# Changes to an antibody Fv against an Lrp/AsnC family regulator

The target is an Lrp/AsnC family transcriptional regulator from the Terrabacteria group.

Target sequence, possibly a single domain (residues unprefixed): MDDIDRQILGILATDGRASFSHIGRVVGLSTNAAASRVRRLEGDGVILGYRAVLADAADVDVPVTSIEAFIDIRLTSAV

Starting Fv, the first reference (heavy chain H: and light chain L:, each numbered sequentially): VH: QVQLVQSGAEVKKPGASVKVSCKASGYTFTELDYHWVRQAPGQGLEYMGWIYADDGLTNYAQKFQGRVTMTRDTSISTVYMEVRRLRSDDTAVYYCATEIKTGVVWGQGTLVTVSS VL: DIVMTQSPSSLSASVGDRVTITCRASQNIDDHLHWYQHEPGKAPKLLIYAADKLGGGVTSRFSGSGSGTDFTLTISTLQPEDFATYYCLQSYMRPLTFGGGTKVDIK

The two are predicted to dock like this:
Amino acid sequence: MDDIDRQILGILATDGRASFSHIGRVVGLSTNAAASRVRRLEGDGVILGYRAVLADAADVDVPVTSIEAFIDIRLTSAV
Amino acid sequence: QVQLVQSGAEVKKPGASVKVSCKASGYTFTELDYHWVRQAPGQGLEYMGWIYADDGLTNYAQKFQGRVTMTRDTSISTVYMEVRRLRSDDTAVYYCATEIKTGVVWGQGTLVTVSS
Amino acid sequence: DIVMTQSPSSLSASVGDRVTITCRASQNIDDHLHWYQHEPGKAPKLLIYAADKLGGGVTSRFSGSGSGTDFTLTISTLQPEDFATYYCLQSYMRPLTFGGGTKVDIK
């Protein structure tokens, strides 16, 4: 875990939909270098997944399930 | 596949301006940075600067500060590079480029000739 | 900025020769190093990407090796169409930076 990895995690903690191009631009990496870093952080289990932050479960008819479920939408669309 | 198609060759006189276009296809335009690079006859590749297509943020190499402007039009997936106050040593082939997973994709190049 | 030091700046070789070109980065760039063949007035042609992966449609006479800071492009058996200028390019950090080029001339 270096300083670049920590900056990437900070960005994704605030905006899980950030593109690799945007992440790279902020941290001074190319798109491919940022993507490589994010994929490694996912593969190492530092990033467990992504999910929507919902306003109210009563307003969204979504089944309540265990916390292990994740929504991994934004990173797949960036590639 | 990402493709970058540039505008045609131009002949200019010293003191004039030139604006080269680079139209992108095959990827989401606003998700990419676009780079401009030139090569003068007998010289190596020279980096000019970049533009982020989403918000239009630019960064120019120091040599080109004050003479170069890079812009984009997201409605037609096109970036532009303008060089003002042209000199004879601005004669070069100008390339746009963008980075994807398998390296950097280049436009076909635009020859700009500056002569009296 | 990451400085790319490419050597030699030029060389003379004969058809059939093995040619080796090196590139050194001023800091670690992992494997984000690419090799291009360039003829004046044409777009650079990708040969090797990510240090050692052959570009699409590129002859296997070209190979790349290295990681971190030291990288090598090899042409195993030089052919007449290989007389050109070769550049390394790092795409690890912005701005993208190039080696100074290696002009390969016929002996």

All structures and outcomes here come from computational predictions of the binding interface, not from measurements.

## Trial 1: H:E31D and H:A53H

H:E31D shortens an acidic CDR-H1 side chain that only grazes S21 and A78, while H:A53H enlarges a CDR-H2 residue with no steady target contact. Against the reference, the variant is predicted to bind tighter.

H:D31 hydrogen-bonds to the backbone of F20 and S21, whereas H:H53 still makes no lasting contact. The shorter acid probably puts its carboxylate in a better place to meet the backbone, though neither change is tested alone. Both enter the reference.

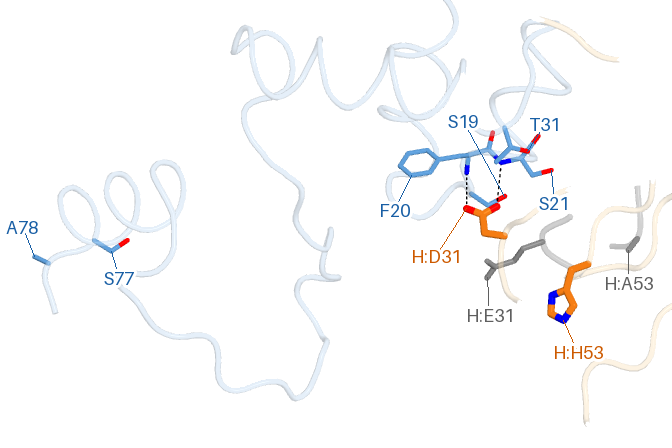
H:E31D and H:A53H with S19, F20, S21, T31 and A78, showing old side chains in gray, new ones in orange and target residues in blue. Only one of the repeated predictions is pictured each time, with dashes for its possible hydrogen bonds; the text counts only contacts that most of the models share.

## Trial 2: L:M93T

L:M93 in CDR-L3 rests against L29, and the change puts a smaller, polar threonine there. Once L:M93T is in place, the Fv is expected to bind about as before.

L:T93 only brushes G28, L29 and S30, which suggests that the methionine's hydrophobic contact adds little. The reference keeps L:M93.

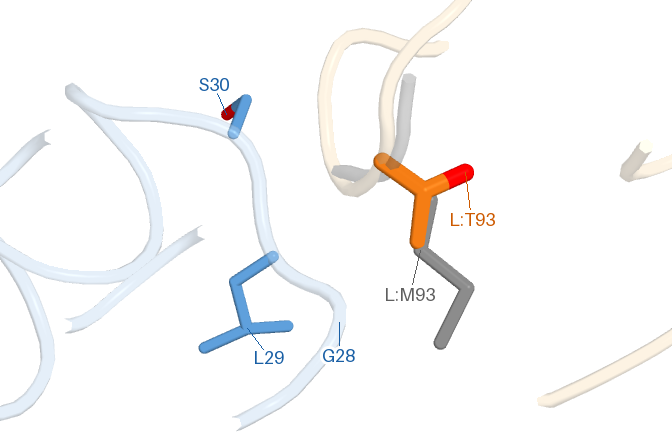
L:M93T with target residues G28, L29 and S30.

## Trial 3: H:D55R

This change reverses the charge of H:D55, a CDR-H2 residue that forms a salt bridge with R25. With H:D55R, predicted binding weakens sharply.

The variant cannot be placed on the target with confidence. The likely cause is that attraction to R25 gives way to repulsion between arginines. H:D55 stays.

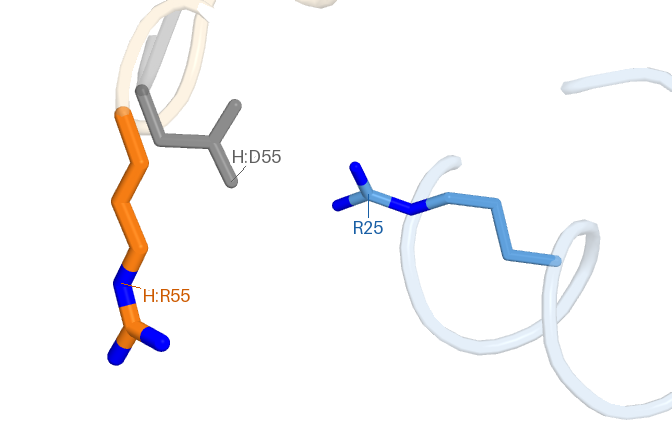
H:D55R and target R25, with the variant laid onto the reference pose.

## Trial 4: H:D33F and H:Y52I

H:D33 in CDR-H1 hydrogen-bonds to T31, and H:Y52 in CDR-H2 lies against S21 and R25. They become phenylalanine and isoleucine. Compared with the reference, this variant is predicted to bind far more weakly.

No reliable pose emerges. Phenylalanine cannot make the aspartate's hydrogen bond, and isoleucine lacks the tyrosine's flat ring, so either change or both could be responsible. Neither is kept.

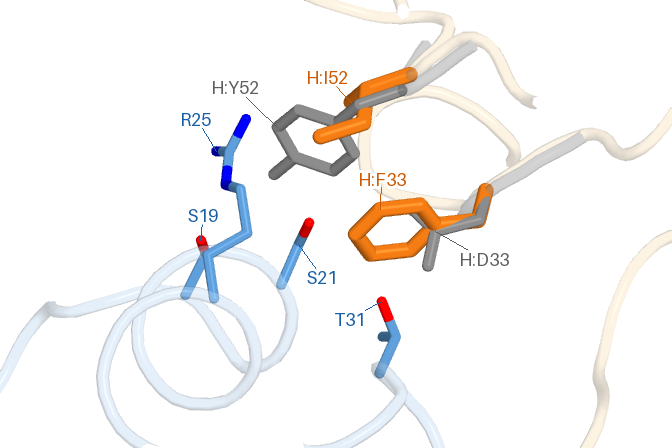
H:D33F and H:Y52I laid onto the reference pose, with S19, S21, R25 and T31.

## Trial 5: H:E99G and L:R94S

H:E99G removes a CDR-H3 side chain that sits against N32. L:R94S shortens a CDR-L3 residue that contacts S30 and hydrogen-bonds to T31. Once both changes are made, the Fv is expected to bind much more loosely.

The modelled complex is too uncertain to show new contacts. The small replacements presumably cannot reach the old partners, and glycine may also loosen CDR-H3. The reference is unchanged.

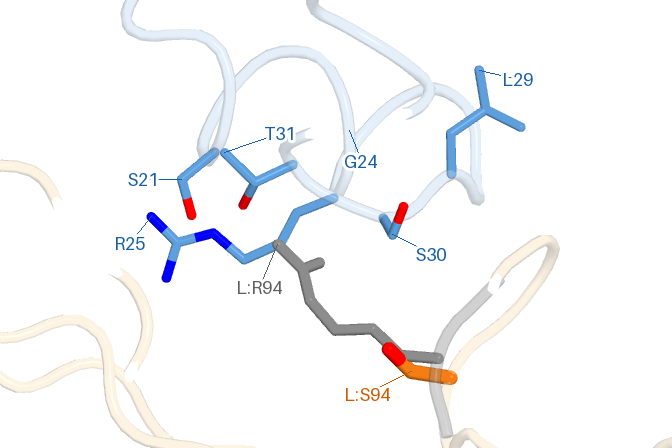
L:R94S laid onto the reference pose, with S21, G24, R25, L29, S30 and T31.

## Trial 6: L:R94Q

Here L:R94 alone, with its contacts to S30 and T31, changes to glutamine. With L:R94Q, computed binding falls steeply.

Again the Fv finds no dependable position. Glutamine can donate hydrogen bonds, so polarity alone seems insufficient, and the site probably needs arginine's reach or its charged guanidinium group. L:R94 is retained.

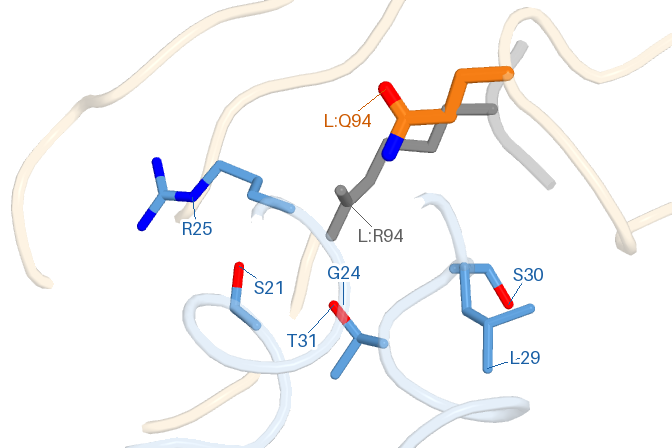
L:R94Q laid onto the reference pose, with S21, G24, R25, L29, S30 and T31.

## Trial 7: L:D31E

L:D31 in CDR-L1 has no steady contact with the target, and glutamate lengthens it by one methylene at the same charge. Set against the reference, the L:D31E variant is predicted to bind tighter.

L:E31 just reaches S36. The extra length may help at this edge of the interface, although so light a contact is only a partial explanation. The change is carried forward.

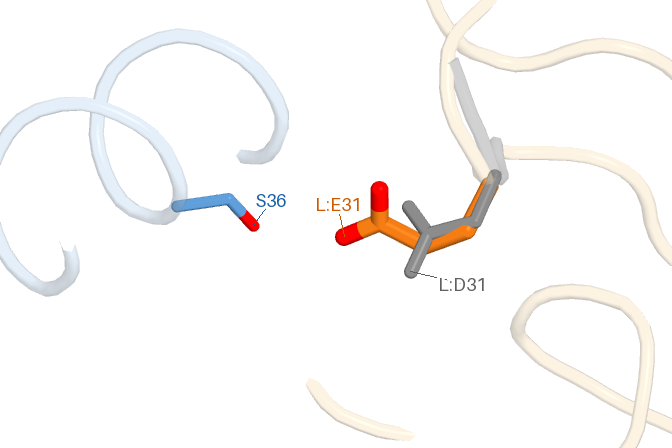
L:D31E and target S36, with the previous binder laid onto the new pose.

## Trial 8: H:I100T and L:P95K

H:I100 in CDR-H3 hydrogen-bonds to N32 through its backbone, while L:P95 in CDR-L3 has no consistent target partner. Once they become threonine and lysine, the Fv is expected to bind more tightly.

H:T100 touches N32 only lightly, L:K95 makes no steady contact, and L:M93 loses its packing against L29. These contacts do not explain the gain, and it cannot be assigned to either change. Both join the reference.

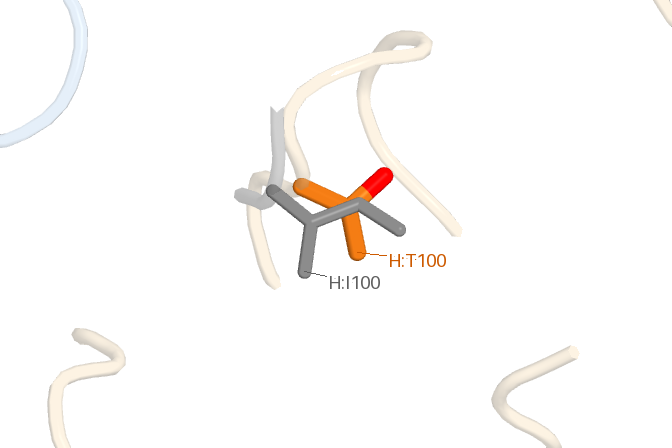
H:I100T, with no target residue near enough to be drawn.

## Trial 9: L:Y92E and L:R94N

In CDR-L3, L:Y92 leans on L29, bonds to S30 through its backbone and hydrogen-bonds to R37. L:R94 now hydrogen-bonds to S21 and T31 and lies against R25 despite their like charges. With L:Y92E and L:R94N, predicted binding weakens greatly.

No trustworthy pose results. Trial 6 suggests that losing the arginine could be enough, so the effect of the glutamate is unknown. Both changes are dropped.

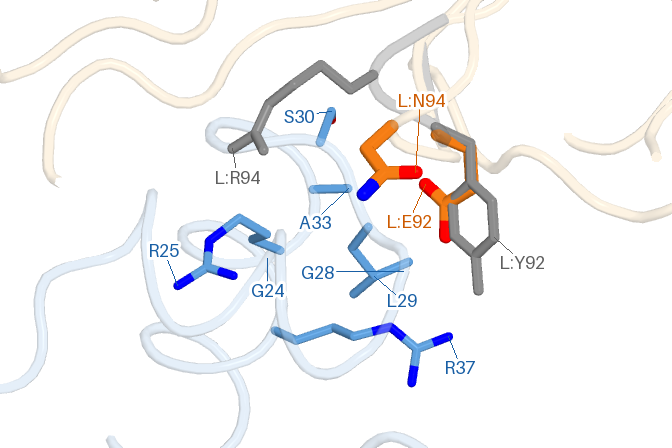
L:Y92E and L:R94N with G24, R25, G28, L29, S30, A33 and R37.

## Trial 10: H:D33F and L:S91D

H:D33F again replaces a hydrogen-bond partner of T31. L:S91D adds a charge at a CDR-L3 position whose backbone bonds to S30. Relative to the reference, the variant is predicted to bind far more weakly.

Its placement on the target is uncertain. H:D33F is shared with trial 4, which makes it a suspect, but a carboxylate at L:91 might also be costly to bury. The reference stands.

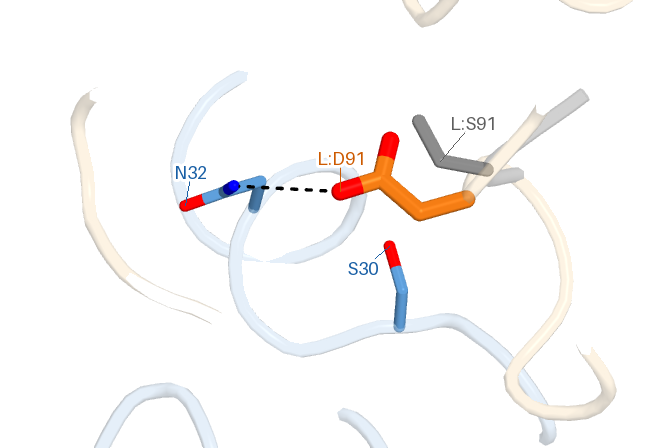
L:S91D with target residues S30 and N32.

## Trial 11: L:D30Q

L:D30 in CDR-L1 forms a salt bridge with R37, and glutamine removes its charge. Once L:D30Q is introduced, the Fv is expected to hold the target much more loosely.

L:Q30 has no stable contact. Elsewhere, H:D31 gains packing against S21 and L:E31 a hydrogen bond to S36, but these apparently cannot make up for the lost charge pair. L:D30 stays.

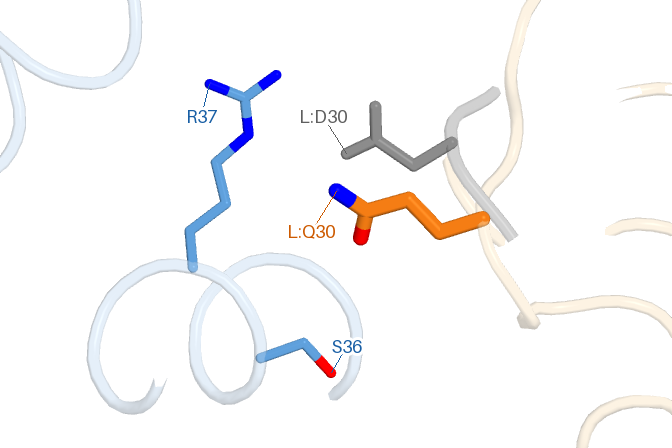
L:D30Q with target residues S36 and R37.

## Trial 12: H:Y52S and L:D30T

H:Y52S removes the ring that rests on S21, and L:D30T replaces the acid paired with R37. With these changes, modelled binding drops sharply.

H:S52 only skims S21, and L:T30 makes no lasting contact. As in trial 11, losing the salt bridge could account for the result, and reduced packing at H:52 may add to it. Neither change is kept.

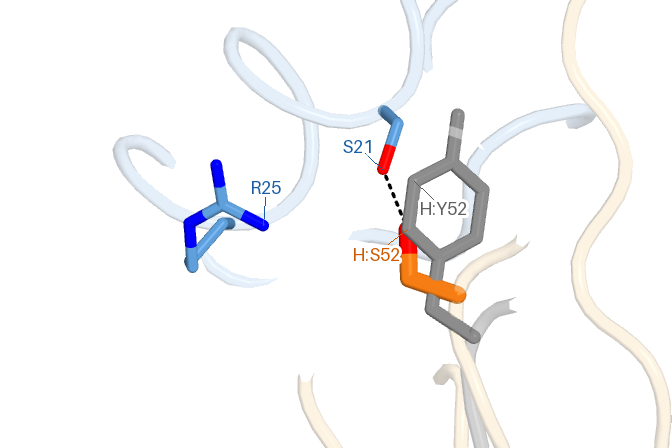
H:Y52S with target residues S21 and R25.

## Trial 13: L:N28L and L:E31D

In CDR-L1, L:N28 grazes R37 and L:E31 grazes S36. The first becomes leucine and the second returns to aspartate. Against the reference, the variant is predicted to bind more weakly.

Neither new residue keeps a steady contact. This agrees with the preference for the longer acid in trial 7, although the leucine may contribute too. The reference keeps L:N28 and L:E31.

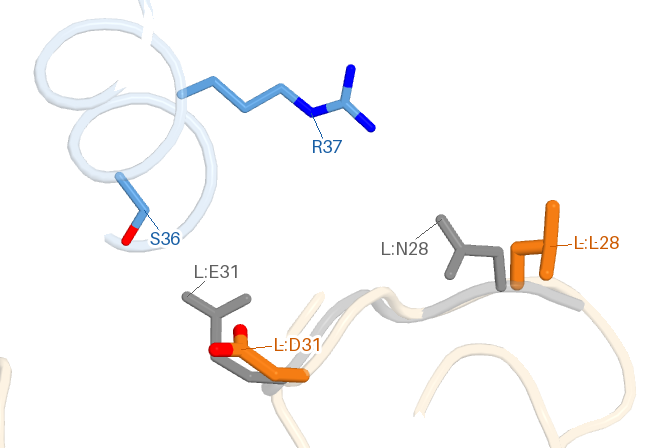
L:N28L and L:E31D with target residues S36 and R37.

## Trial 14: H:K101V and L:Y92R

H:K101V removes a CDR-H3 positive charge that sits close to R39. L:Y92R replaces the tyrosine that engages L29, S30 and R37. Once both are in place, the Fv is expected to bind far more loosely.

H:V101 lightly touches N32 and R39. L:R92 keeps the L29 packing and the backbone-to-backbone bond with S30, but brings a like charge to R37 in place of a hydrogen bond. That repulsion plausibly outweighs any relief near R39 and the new H:D31 contacts with S19 and S21, though a cost from the valine cannot be excluded. Both changes are discarded.

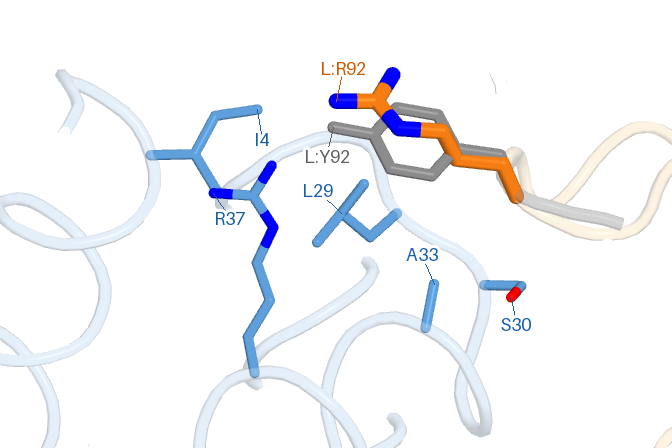
L:Y92R with target residues I4, L29, S30, A33 and R37.

## Trial 15: H:D33N

H:D33, hydrogen-bonded to T31, becomes a neutral amide of nearly the same shape. With H:D33N, predicted binding weakens greatly.

The variant has no well-defined pose. Since size hardly changes, the carboxylate itself seems to matter, perhaps as a stronger acceptor for the hydrogen bond with T31. That would also fit both variants carrying H:D33F. The aspartate remains.

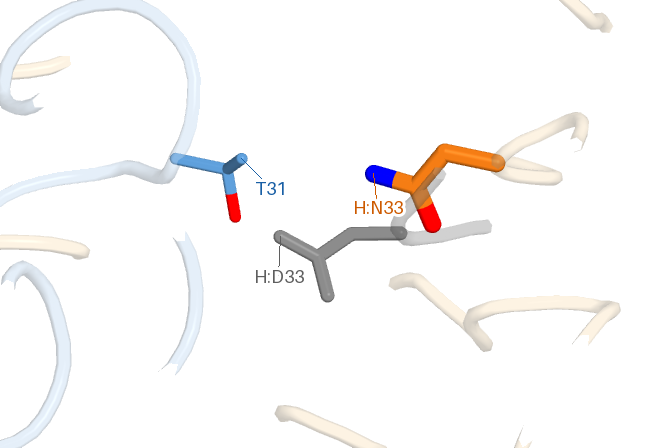
H:D33N and target T31, with the variant laid onto the reference pose.

## Trial 16: H:L32Y and H:L57A

H:L32 in CDR-H1, which has no steady target contact, becomes tyrosine. H:L57 in CDR-H2, which lies against R25, becomes alanine. Compared with the reference, the variant is predicted to bind tighter.

H:Y32 settles against T31 and N32 and hydrogen-bonds to N32. H:A57 hardly reaches R25, which gains a salt bridge with H:D54. L:R94 no longer has its charge close to that of R25 and bonds to the L29 backbone, while H:Y52 loses its packing against S21.

The tyrosine probably fills unused space, and the alanine may free R25 to turn toward the CDR-H2 acids. Their shares cannot be separated, and both are carried forward.

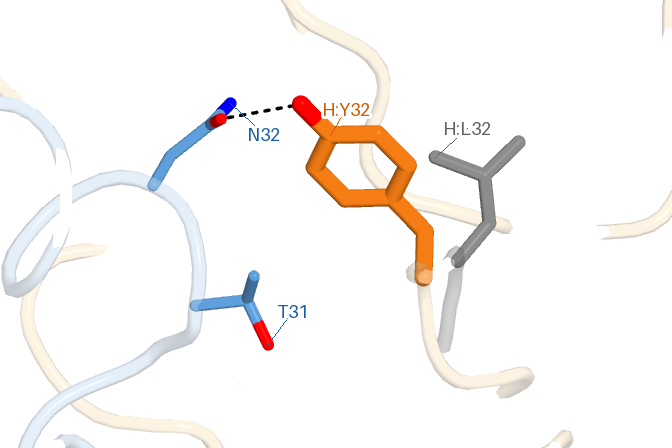
H:L32Y with target residues T31 and N32.

## Trial 17: L:S91G

L:S91 bonds to S30 through its backbone, and glycine removes its side chain. Once L:S91G is made, the Fv is expected to bind more loosely.

L:G91 keeps that bond, and the H:D31 backbone gains one to T31, so the contacts do not explain the loss. Glycine may leave CDR-L3 more flexible. L:S91 is retained.

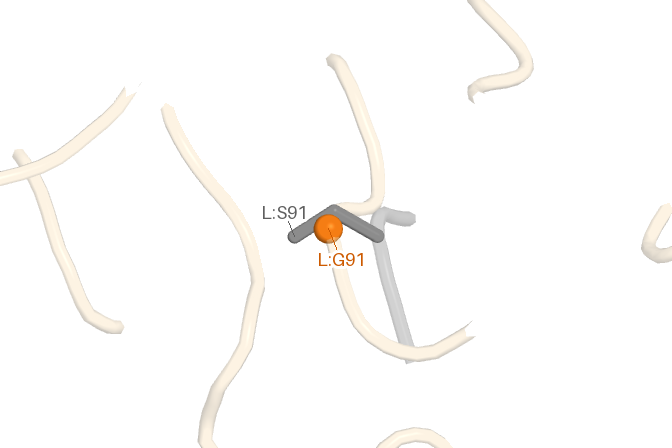
L:S91G, with no target residue close enough to be shown.

## The final design and what the target favors

The best design is the reference from trial 16, which is predicted to bind far better than the starting Fv and has a confidently modelled interface. It carries H:E31D, H:L32Y, H:A53H, H:L57A, H:I100T, L:D31E and L:P95K.

Final sequence: VH: QVQLVQSGAEVKKPGASVKVSCKASGYTFTDYDYHWVRQAPGQGLEYMGWIYHDDGATNYAQKFQGRVTMTRDTSISTVYMEVRRLRSDDTAVYYCATETKTGVVWGQGTLVTVSS VL: DIVMTQSPSSLSASVGDRVTITCRASQNIDEHLHWYQHEPGKAPKLLIYAADKLGGGVTSRFSGSGSGTDFTLTISTLQPEDFATYYCLQSYMRKLTFGGGTKVDIK

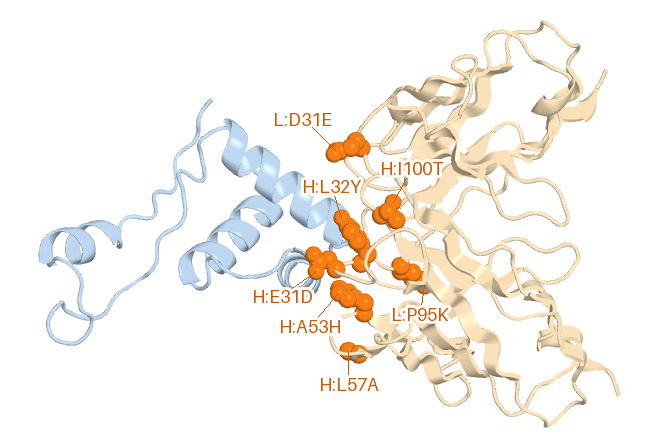
The whole final complex, with the target in pale blue, the binder in pale orange and side chains that differ from the start as orange spheres.

The predictions favor acids facing the target's arginines: H:D54 and H:D55 at R25, and L:D30 at R37. Along the polar stretch from S30 to N32, they favor specific hydrogen-bond partners. Single changes support an aspartate at H:33 and an arginine at L:94, although H:D33 is not among the final model's direct contacts. H:E99 and the backbones of L:S91, L:Y92 and H:T100 complete this network.

Aromatic residues supply much of the modelled packing, with H:Y32 on T31 and N32, H:Y52 on R25, L:H32 on N32 and A33, and L:Y92 on L29 and A33. The tyrosines are tested only in paired changes, and L:H32 not at all. At the edges, the predictions favor glutamate at L:31 and possibly aspartate at H:31, while L:93 tolerates threonine.

The predictions disfavor putting arginine in place of the partners of R25 or, probably, R37. They also disfavor neutralizing L:D30 or H:D33, shortening L:R94 and placing glycine at L:91. At these charged positions, even a similar polar amide is expected to cost a great deal of binding.